# Minibinder substitutions against bacterial S-adenosylmethionine decarboxylase proenzyme

The target was bacterial S-adenosylmethionine decarboxylase proenzyme.

Target sequence: MVENKYIFHNTPAADRGLEQNHSDSNALGHQLMVEYYGCSPELLNDKAHIRGAMLEAASATGATVVGEVFHGFSPHGISGVVVIAESHLAIHTWPEYGYAALDLFTCGDVVDPYKGFDLLRRELGAVRFEVREFFRGRLKPLSGRIRHKPSIVEE

Starting binder sequence: QYAKLTVKLSDDEPENVFEIAKKLADELYEEFNLDEDESTGYMVFDGNILKIAIGPEAIEELQ

Computed backbone of the complex, before any changes:
Amino acid sequence: MVENKYIFHNTPAADRGLEQNHSDSNALGHQLMVEYYGCSPELLNDKAHIRGAMLEAASATGATVVGEVFHGFSPHGISGVVVIAESHLAIHTWPEYGYAALDLFTCGDVVDPYKGFDLLRRELGAVRFEVREFFRGRLKPLSGRIRHKPSIVEE
Amino acid sequence: QYAKLTVKLSDDEPENVFEIAKKLADELYEEFNLDEDESTGYMVFDGNILKIAIGPEAIEELQ
């Protein structure tokens, strides 16, 4: 159950019809970076568990997995990448701090990354998280329209 | 140009916190007529409190 919202209105309400919304700076994709805090140190150092959780997270997003690589570091910590048809999902763990860094780059709308992030939150035992979102591939049109975000699979 | 939201979640429903955050962020984008392709977003979940900020000024205030 979600309790009552707190909304802080520092945005001018009169700007709904913004004239600066020209379409000359569209992004090709975006990067999502997730910080997981308060994770289980034992789970963060379990390479088989991390690999399984990452593959399940990629599947939960609706992505098609193409490949994966996972590496364990001495004395602890795991780094891994799952390659997906829309880009990649990468993780690095610091069991000594109960912390994991996750990033996802995607250029498609059909992938639901937030289901994957929730699965990983539970599989890592994270009690706190942060998410940052950045847009990439802002192109200045040379001939007018830029065709961005191809979701067609005939490639 | 920017928006902020703070919500306290029930202790009973931590299972899909990211999906809840995404829905609320989408509502902020729509309510304030923000361009999802042009705006940066930031979310924090701690102590069953979810905070969402869109736009660099709002993000700085939240951090």

Every structure and binding effect described here was predicted by computation, not measured.

## 1. Leu24Met and Gly41Asp

With methionine in place of Leu24 and aspartate in place of Gly41, the binder was predicted to bind more weakly than the starting design, which remained the template. Leu24 had made no lasting target contact, while Gly41 had shared a backbone hydrogen bond with target Glu133. The candidate could not be placed reliably. An aspartate beside that glutamate may have been repelled, though the methionine could also have contributed.

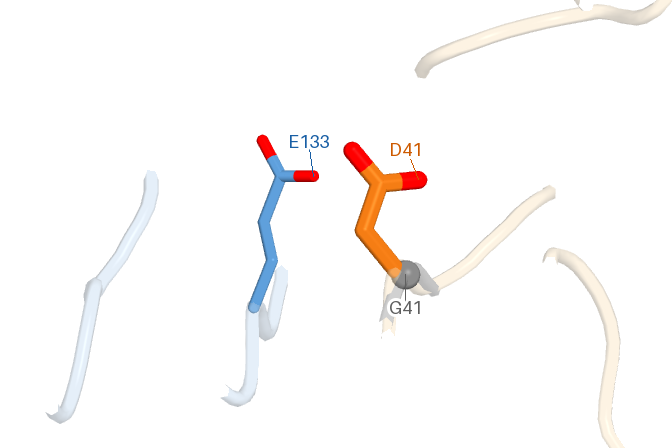
Aspartate in place of Gly41, overlaid on the earlier pose near target Glu133, with the old residue gray, the new one orange and the target blue. Only one of the repeated predictions is pictured each time, with dashes for its possible hydrogen bonds; the description keeps to bonds found in a majority of the models.

## 2. Asp35Ser and Gly41His

Next came serine in place of Asp35 and histidine in place of Gly41, which helped predicted binding and entered the template. Position 35 had no stable contact before or after. His41 hydrogen-bonded to target Tyr114 and Glu133, where glycine had offered only its backbone. Its ring can donate and accept hydrogen bonds without adding negative charge, a plausible advantage, although the substitutions were not tested separately. Binder Asn16 also gained a hydrogen bond to target Arg122.

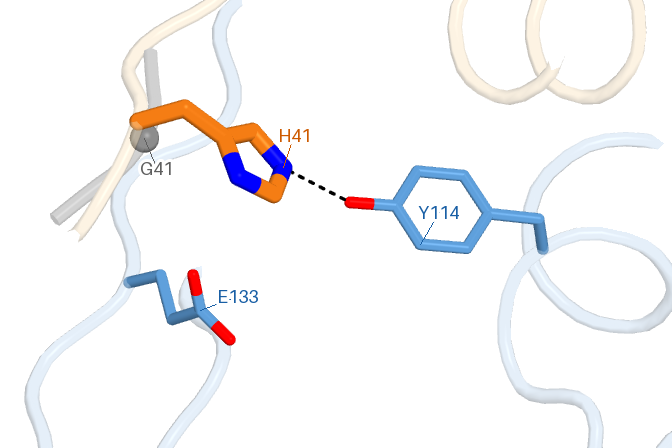
Histidine in place of Gly41, with target Tyr114 and Glu133.

## 3. Asp37Asn and Glu57Asp

For asparagine in place of Asp37 and aspartate in place of Glu57, the computed consequence was much worse binding. Loop residue Asp37 had rested against target Ser25, and Glu57 had lacked a regular partner. No dependable pose emerged, and the old contacts did not explain so large a loss.

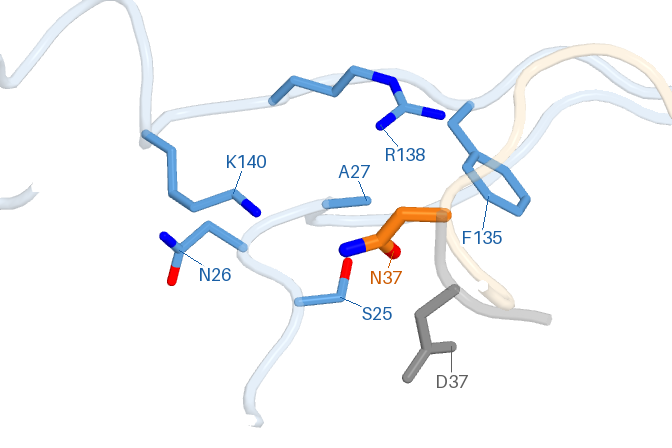
Asparagine in place of Asp37, overlaid on the earlier pose near target Ser25, Phe135 and Arg138.

## 4. Leu24Ile and Phe32Pro

Isoleucine in place of Leu24 and proline in place of Phe32 amounted to a large predicted setback. Phe32 had lain against target Phe8, whereas Leu24 had no consistent contact. The candidate's placement was uncertain. Both positions belonged to the first helix, which proline and a β-branched isoleucine may have destabilized while an aromatic contact was also removed.

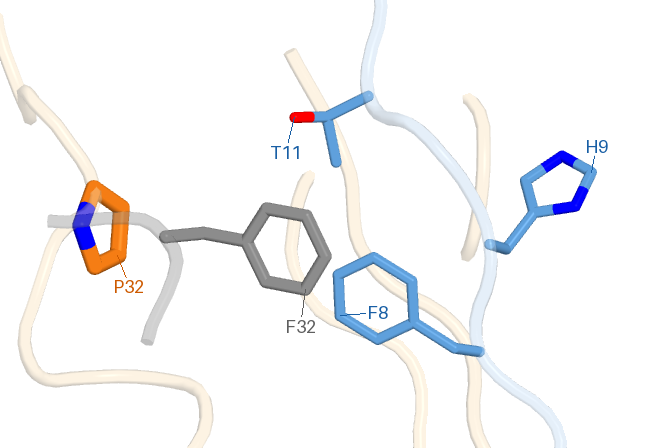
Proline in place of Phe32, overlaid on the earlier pose near target Phe8, His9 and Thr11.

## 5. Gln1Gly and Ala25Lys

With glycine in place of Gln1 and lysine in place of Ala25, modelled target engagement improved, and the candidate became the template. Gln1 had only grazed target Thr11, Pro12 and Ala13, and glycine kept no lasting contact. Lys25 reached from the first helix to target Tyr114, which alanine had not engaged. Lysine's long aliphatic stem can lie against an aromatic ring, though either substitution could have supplied the gain.

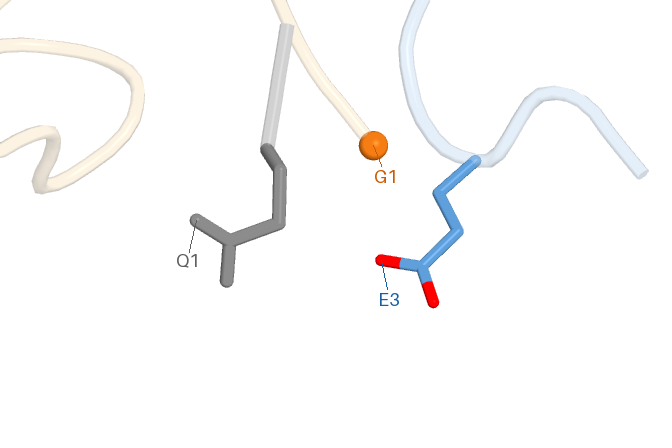
Glycine in place of Gln1 near target Glu3, with the old binder overlaid on the new pose.

## 6. Leu34Phe and Tyr42Ile

Predicted binding strength with phenylalanine in place of Leu34 and isoleucine in place of Tyr42 was far lower than the template's. Leu34 had no persistent contact, but Tyr42, on the second strand, had hydrogen-bonded to target Glu130 and packed against it and Arg132. Isoleucine has neither the hydroxyl nor the flat ring, a possible reason why no reliable complex was obtained.

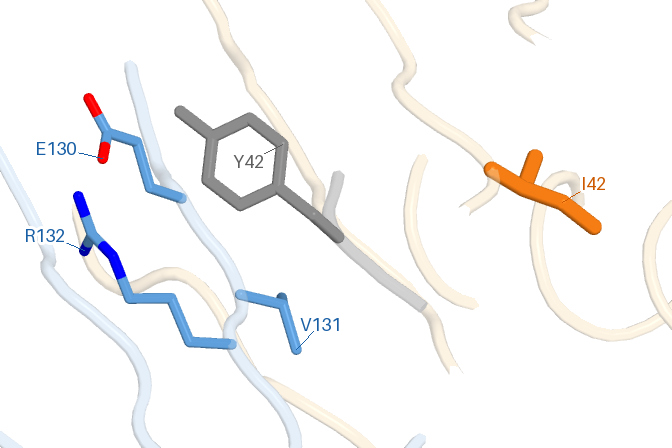
Isoleucine in place of Tyr42, overlaid on the earlier pose near target Glu130, Val131 and Arg132.

## 7. Val17Pro and Lys25Arg

The candidate with proline in place of Val17 and arginine in place of Lys25 was expected to bind much more weakly than the template. Pro17 kept valine's packing against target Arg121 and Phe129 but, lacking an amide hydrogen, lost the backbone hydrogen bond to target Asp118. Arg25 hydrogen-bonded to target Tyr114 where lysine had packed. The binder shifted, and its Pro14, Glu15 and Phe18 lost backbone bonds to target Arg121, Arg122 and Asp118, respectively. The start of the helix may have been left poorly anchored.

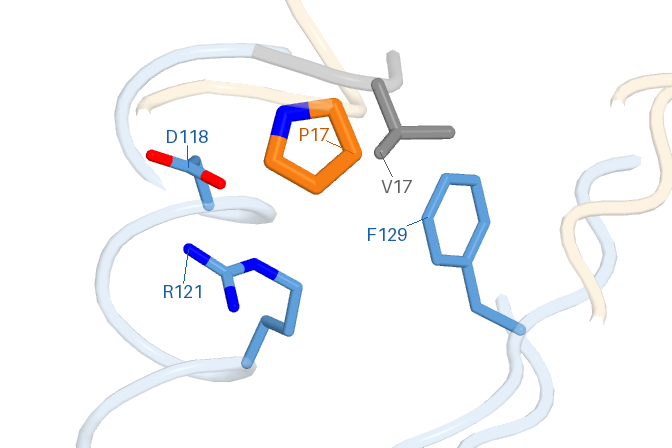
Proline in place of Val17, with target Asp118, Arg121 and Phe129.

## 8. Asp37Lys and Tyr42Ile

Next came lysine in place of Asp37 and isoleucine in place of Tyr42, which badly hurt predicted binding. No trustworthy pose was found. Asp37 had brushed target Arg138 and nearby residues, so a positive charge there may have been unwelcome. The tyrosine that had engaged target Glu130 and Arg132 was also missing again.

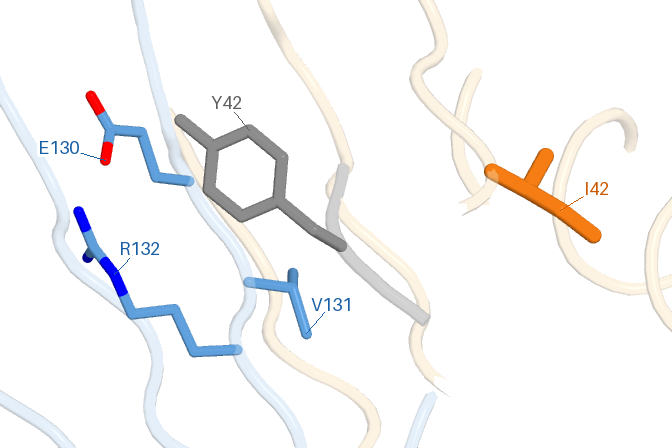
Isoleucine in place of Tyr42, superimposed on the earlier pose beside target Glu130, Val131 and Arg132.

## 9. Asp37Glu and Phe45Ser

For glutamate in place of Asp37 and serine in place of Phe45, the computed result was a steep decline in binding. The longer Glu37 packed against target Ser25 and Phe135 and made a backbone hydrogen bond to target Arg138. Ser45 retained both backbone pairing and contact with target Phe129. Serine covers much less of an aromatic ring than phenylalanine does, which may have outweighed the new loop contacts. Binder His41 also lost a backbone bond to target Glu133.

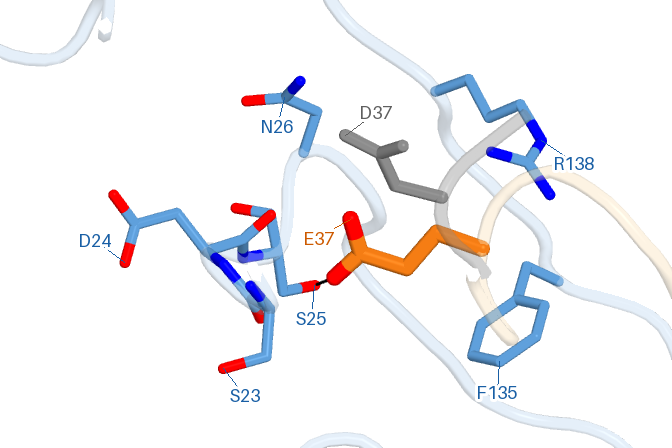
Glutamate in place of Asp37, with target Ser25, Phe135 and Arg138.

## 10. Leu9Met and Val17Lys

Methionine in place of Leu9 and lysine in place of Val17 were a major predicted setback. Met9 merely skimmed target Met1 and Val2, where leucine had no stable contact. Lys17 preserved valine's contacts with target Asp118, Arg121 and Phe129 but brought a positive charge close to that arginine. Repulsion was a plausible cause, and binder Pro14 lost its backbone bond to the same residue.

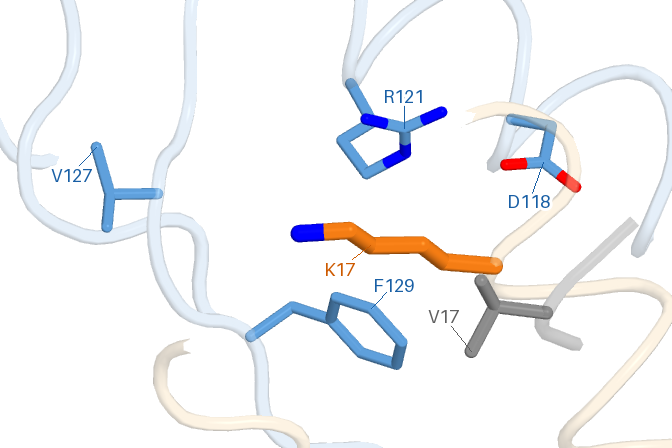
Lysine in place of Val17, with target Asp118, Arg121 and Phe129.

## 11. Met43Gln and Phe45Thr

With glutamine in place of Met43 and threonine in place of Phe45, modelled engagement was greatly reduced. Met43 had packed against target Tyr114 and Val131, and Phe45 against target Phe129, while both paired with the target strand through their backbones. The more polar candidate had no convincing pose, suggesting that strand pairing needed hydrophobic support.

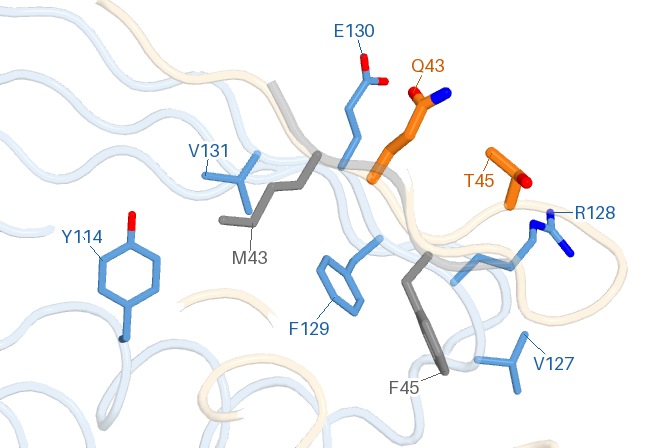
Glutamine in place of Met43 and threonine in place of Phe45, with target Tyr114, Phe129 and Val131.

## 12. Tyr2Trp and Asp46Tyr

Computed binding strength with tryptophan in place of Tyr2 and tyrosine in place of Asp46 fell far below the template's. Trp2 lightly touched target Asn10 and Thr11, where tyrosine had no regular contact. Tyr46 lay against target Arg128 as aspartate had, but without a complementary charge, which may have mattered. The binder moved, gaining hydrogen bonds to target Met1 and Glu3 while losing contacts at target Glu133 and Phe135.

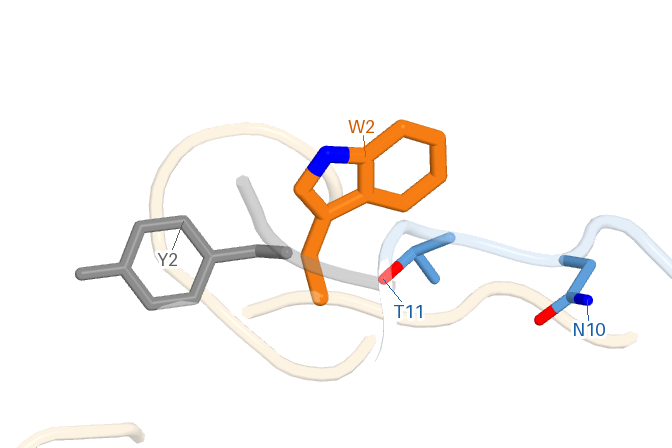
Tryptophan in place of Tyr2, with target Asn10 and Thr11.

## 13. Val7Gln and Pro14Gln

The candidate with glutamine in place of both Val7 and Pro14 was predicted to bind far more weakly. Val7's packing against target Phe8 gave way to a glancing contact with target Asn4, and Gln14 lost proline's backbone bond to target Arg121. In the altered pose, binder Val17 and Phe18 lost their backbone bonds to target Asp118. Reduced hydrophobic packing or a looser loop could have been responsible.

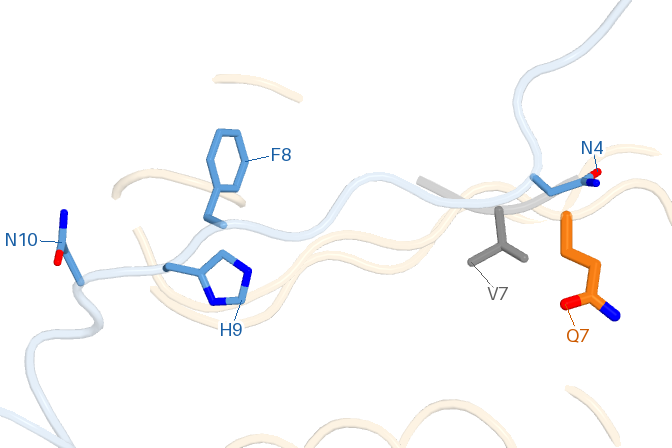
Glutamine in place of Val7, with target Asn4 and Phe8.

## 14. Asn16Ser and Val17Pro

Next came serine in place of Asn16 and proline in place of Val17, which helped predicted binding and joined the template. Asn16 had hydrogen-bonded to target Arg122, whereas Ser16 bonded to target Asp118. Pro17 again packed against target Arg121 and Phe129 and gave up the backbone bond to Asp118. The pose shifted, and binder Pro14 and Glu15 lost their backbone bonds to the target arginines.

The same proline had fared poorly alongside Asn16 and Arg25 in candidate 7, so its context mattered. Serine may have replaced the lost anchor to target Asp118 while proline stiffened the start of the helix, or Arg25 may have caused the earlier loss.

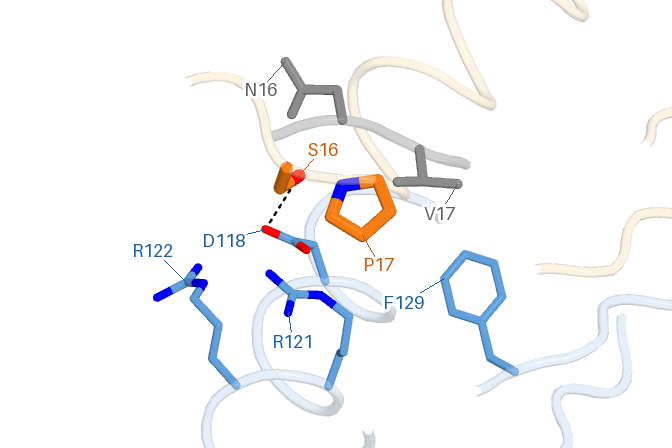
Serine in place of Asn16 and proline in place of Val17, with target Asp118, Arg121, Arg122 and Phe129.

## 15. Tyr42Ile and Ile59Leu

For isoleucine in place of Tyr42 and leucine in place of Ile59, the modelled consequence was much poorer binding. Ile42 still met target Arg132 but lost the hydrogen bond to target Glu130, and position 59 gained only a faint contact with that arginine. The binder shifted, taking its Lys25 off target Tyr114. Every candidate carrying Ile42 had fared badly, pointing to a need for the tyrosine, although it was never replaced alone.

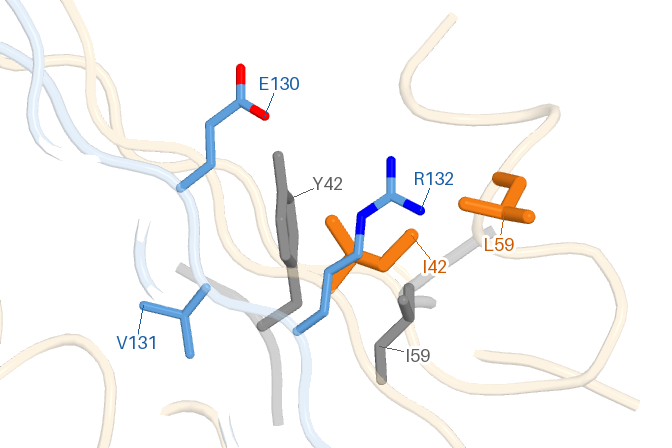
Isoleucine in place of Tyr42 and leucine in place of Ile59, with target Glu130, Val131 and Arg132.

## 16. Thr6Gln and His41Lys

Glutamine in place of Thr6 and lysine in place of His41 amounted to a predicted setback. Gln6 paired its backbone with target Lys5, which threonine had only brushed. Lys41 kept backbone pairing with target Glu133 and formed a salt bridge to it, but lacked histidine's hydrogen bond to target Tyr114. As the pose changed, binder Phe18 left target Tyr36, and binder Thr40 left target Glu133 and Phe135. Charge pairing apparently did not make up for these losses.

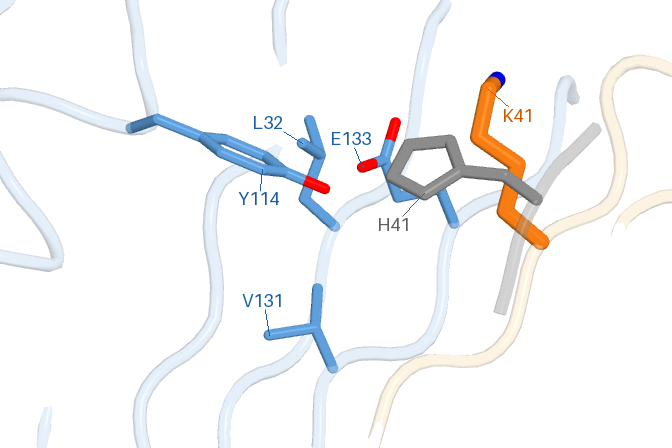
Lysine in place of His41, with target Tyr114 and Glu133.

## 17. Ser16Asn and Phe18Leu

Predicted binding strength with asparagine in place of Ser16 and leucine in place of Phe18 was far lower than the template's. Asn16 touched target Asp118 but hydrogen-bonded to target Arg122 instead. Leu18 gained a backbone bond to target Asp118 and kept part of phenylalanine's packing, yet no longer reached target Tyr36, Arg121 or Val131. An underfilled pocket, the missing serine bond or both may have explained the drop.

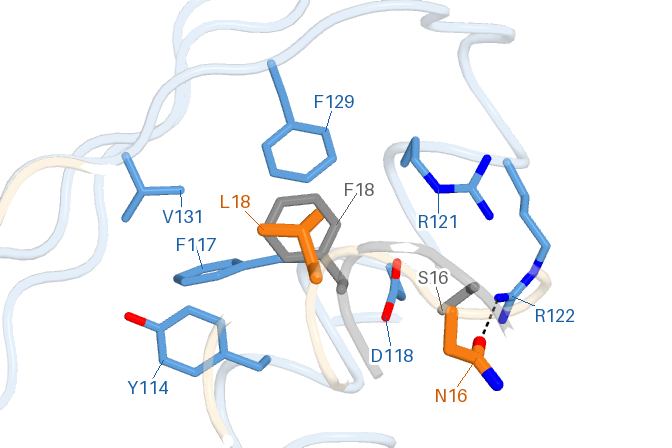
Leucine in place of Phe18 and asparagine in place of Ser16, with target Tyr114, Phe117, Asp118, Arg122 and Phe129.

## The resulting design and the target's preferences

Candidate 14 was the best overall, with far better predicted binding than the starting design. It carried Ser35 and His41 from candidate 2, Gly1 and Lys25 from candidate 5, and its own Ser16 and Pro17.

Final binder sequence: GYAKLTVKLSDDEPESPFEIAKKLKDELYEEFNLSEDESTHYMVFDGNILKIAIGPEAIEELQ

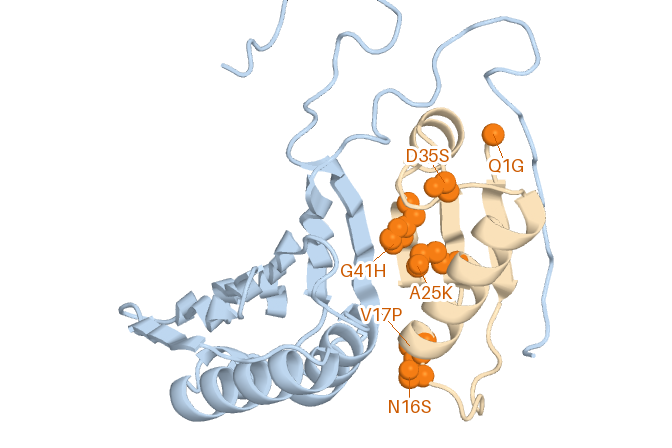
The whole final complex, with the target pale blue, the binder pale orange and the side chains that differ from the start as orange spheres.

Because substitutions came in pairs, the preferences of single positions were inferred. The predictions favored a binder strand paired with the target's backbone at Phe129, Val131 and Glu133. On that strand, they favored histidine at 41 to link target Tyr114 and Glu133, tyrosine at 42 to engage target Glu130 and Arg132, and large hydrophobic side chains at 43 and 45.

Around the binder's first helix, they favored phenylalanine at 18 in the largely aromatic pocket of target Tyr36, Tyr114, Phe117, Phe129 and Val131. They also favored a small hydrogen-bond donor at 16 facing target Asp118, combined with proline at 17, and lysine at 25 against target Tyr114.

The predictions argued against like charges beside target Glu133 or Arg121, proline at binder position 32, polar residues at 43 and 45, and loss of the aromatic rings at 18 and 42. Extra contacts with the target's N-terminal loop did not rescue candidates that had lost contacts along the binder's strand or helix.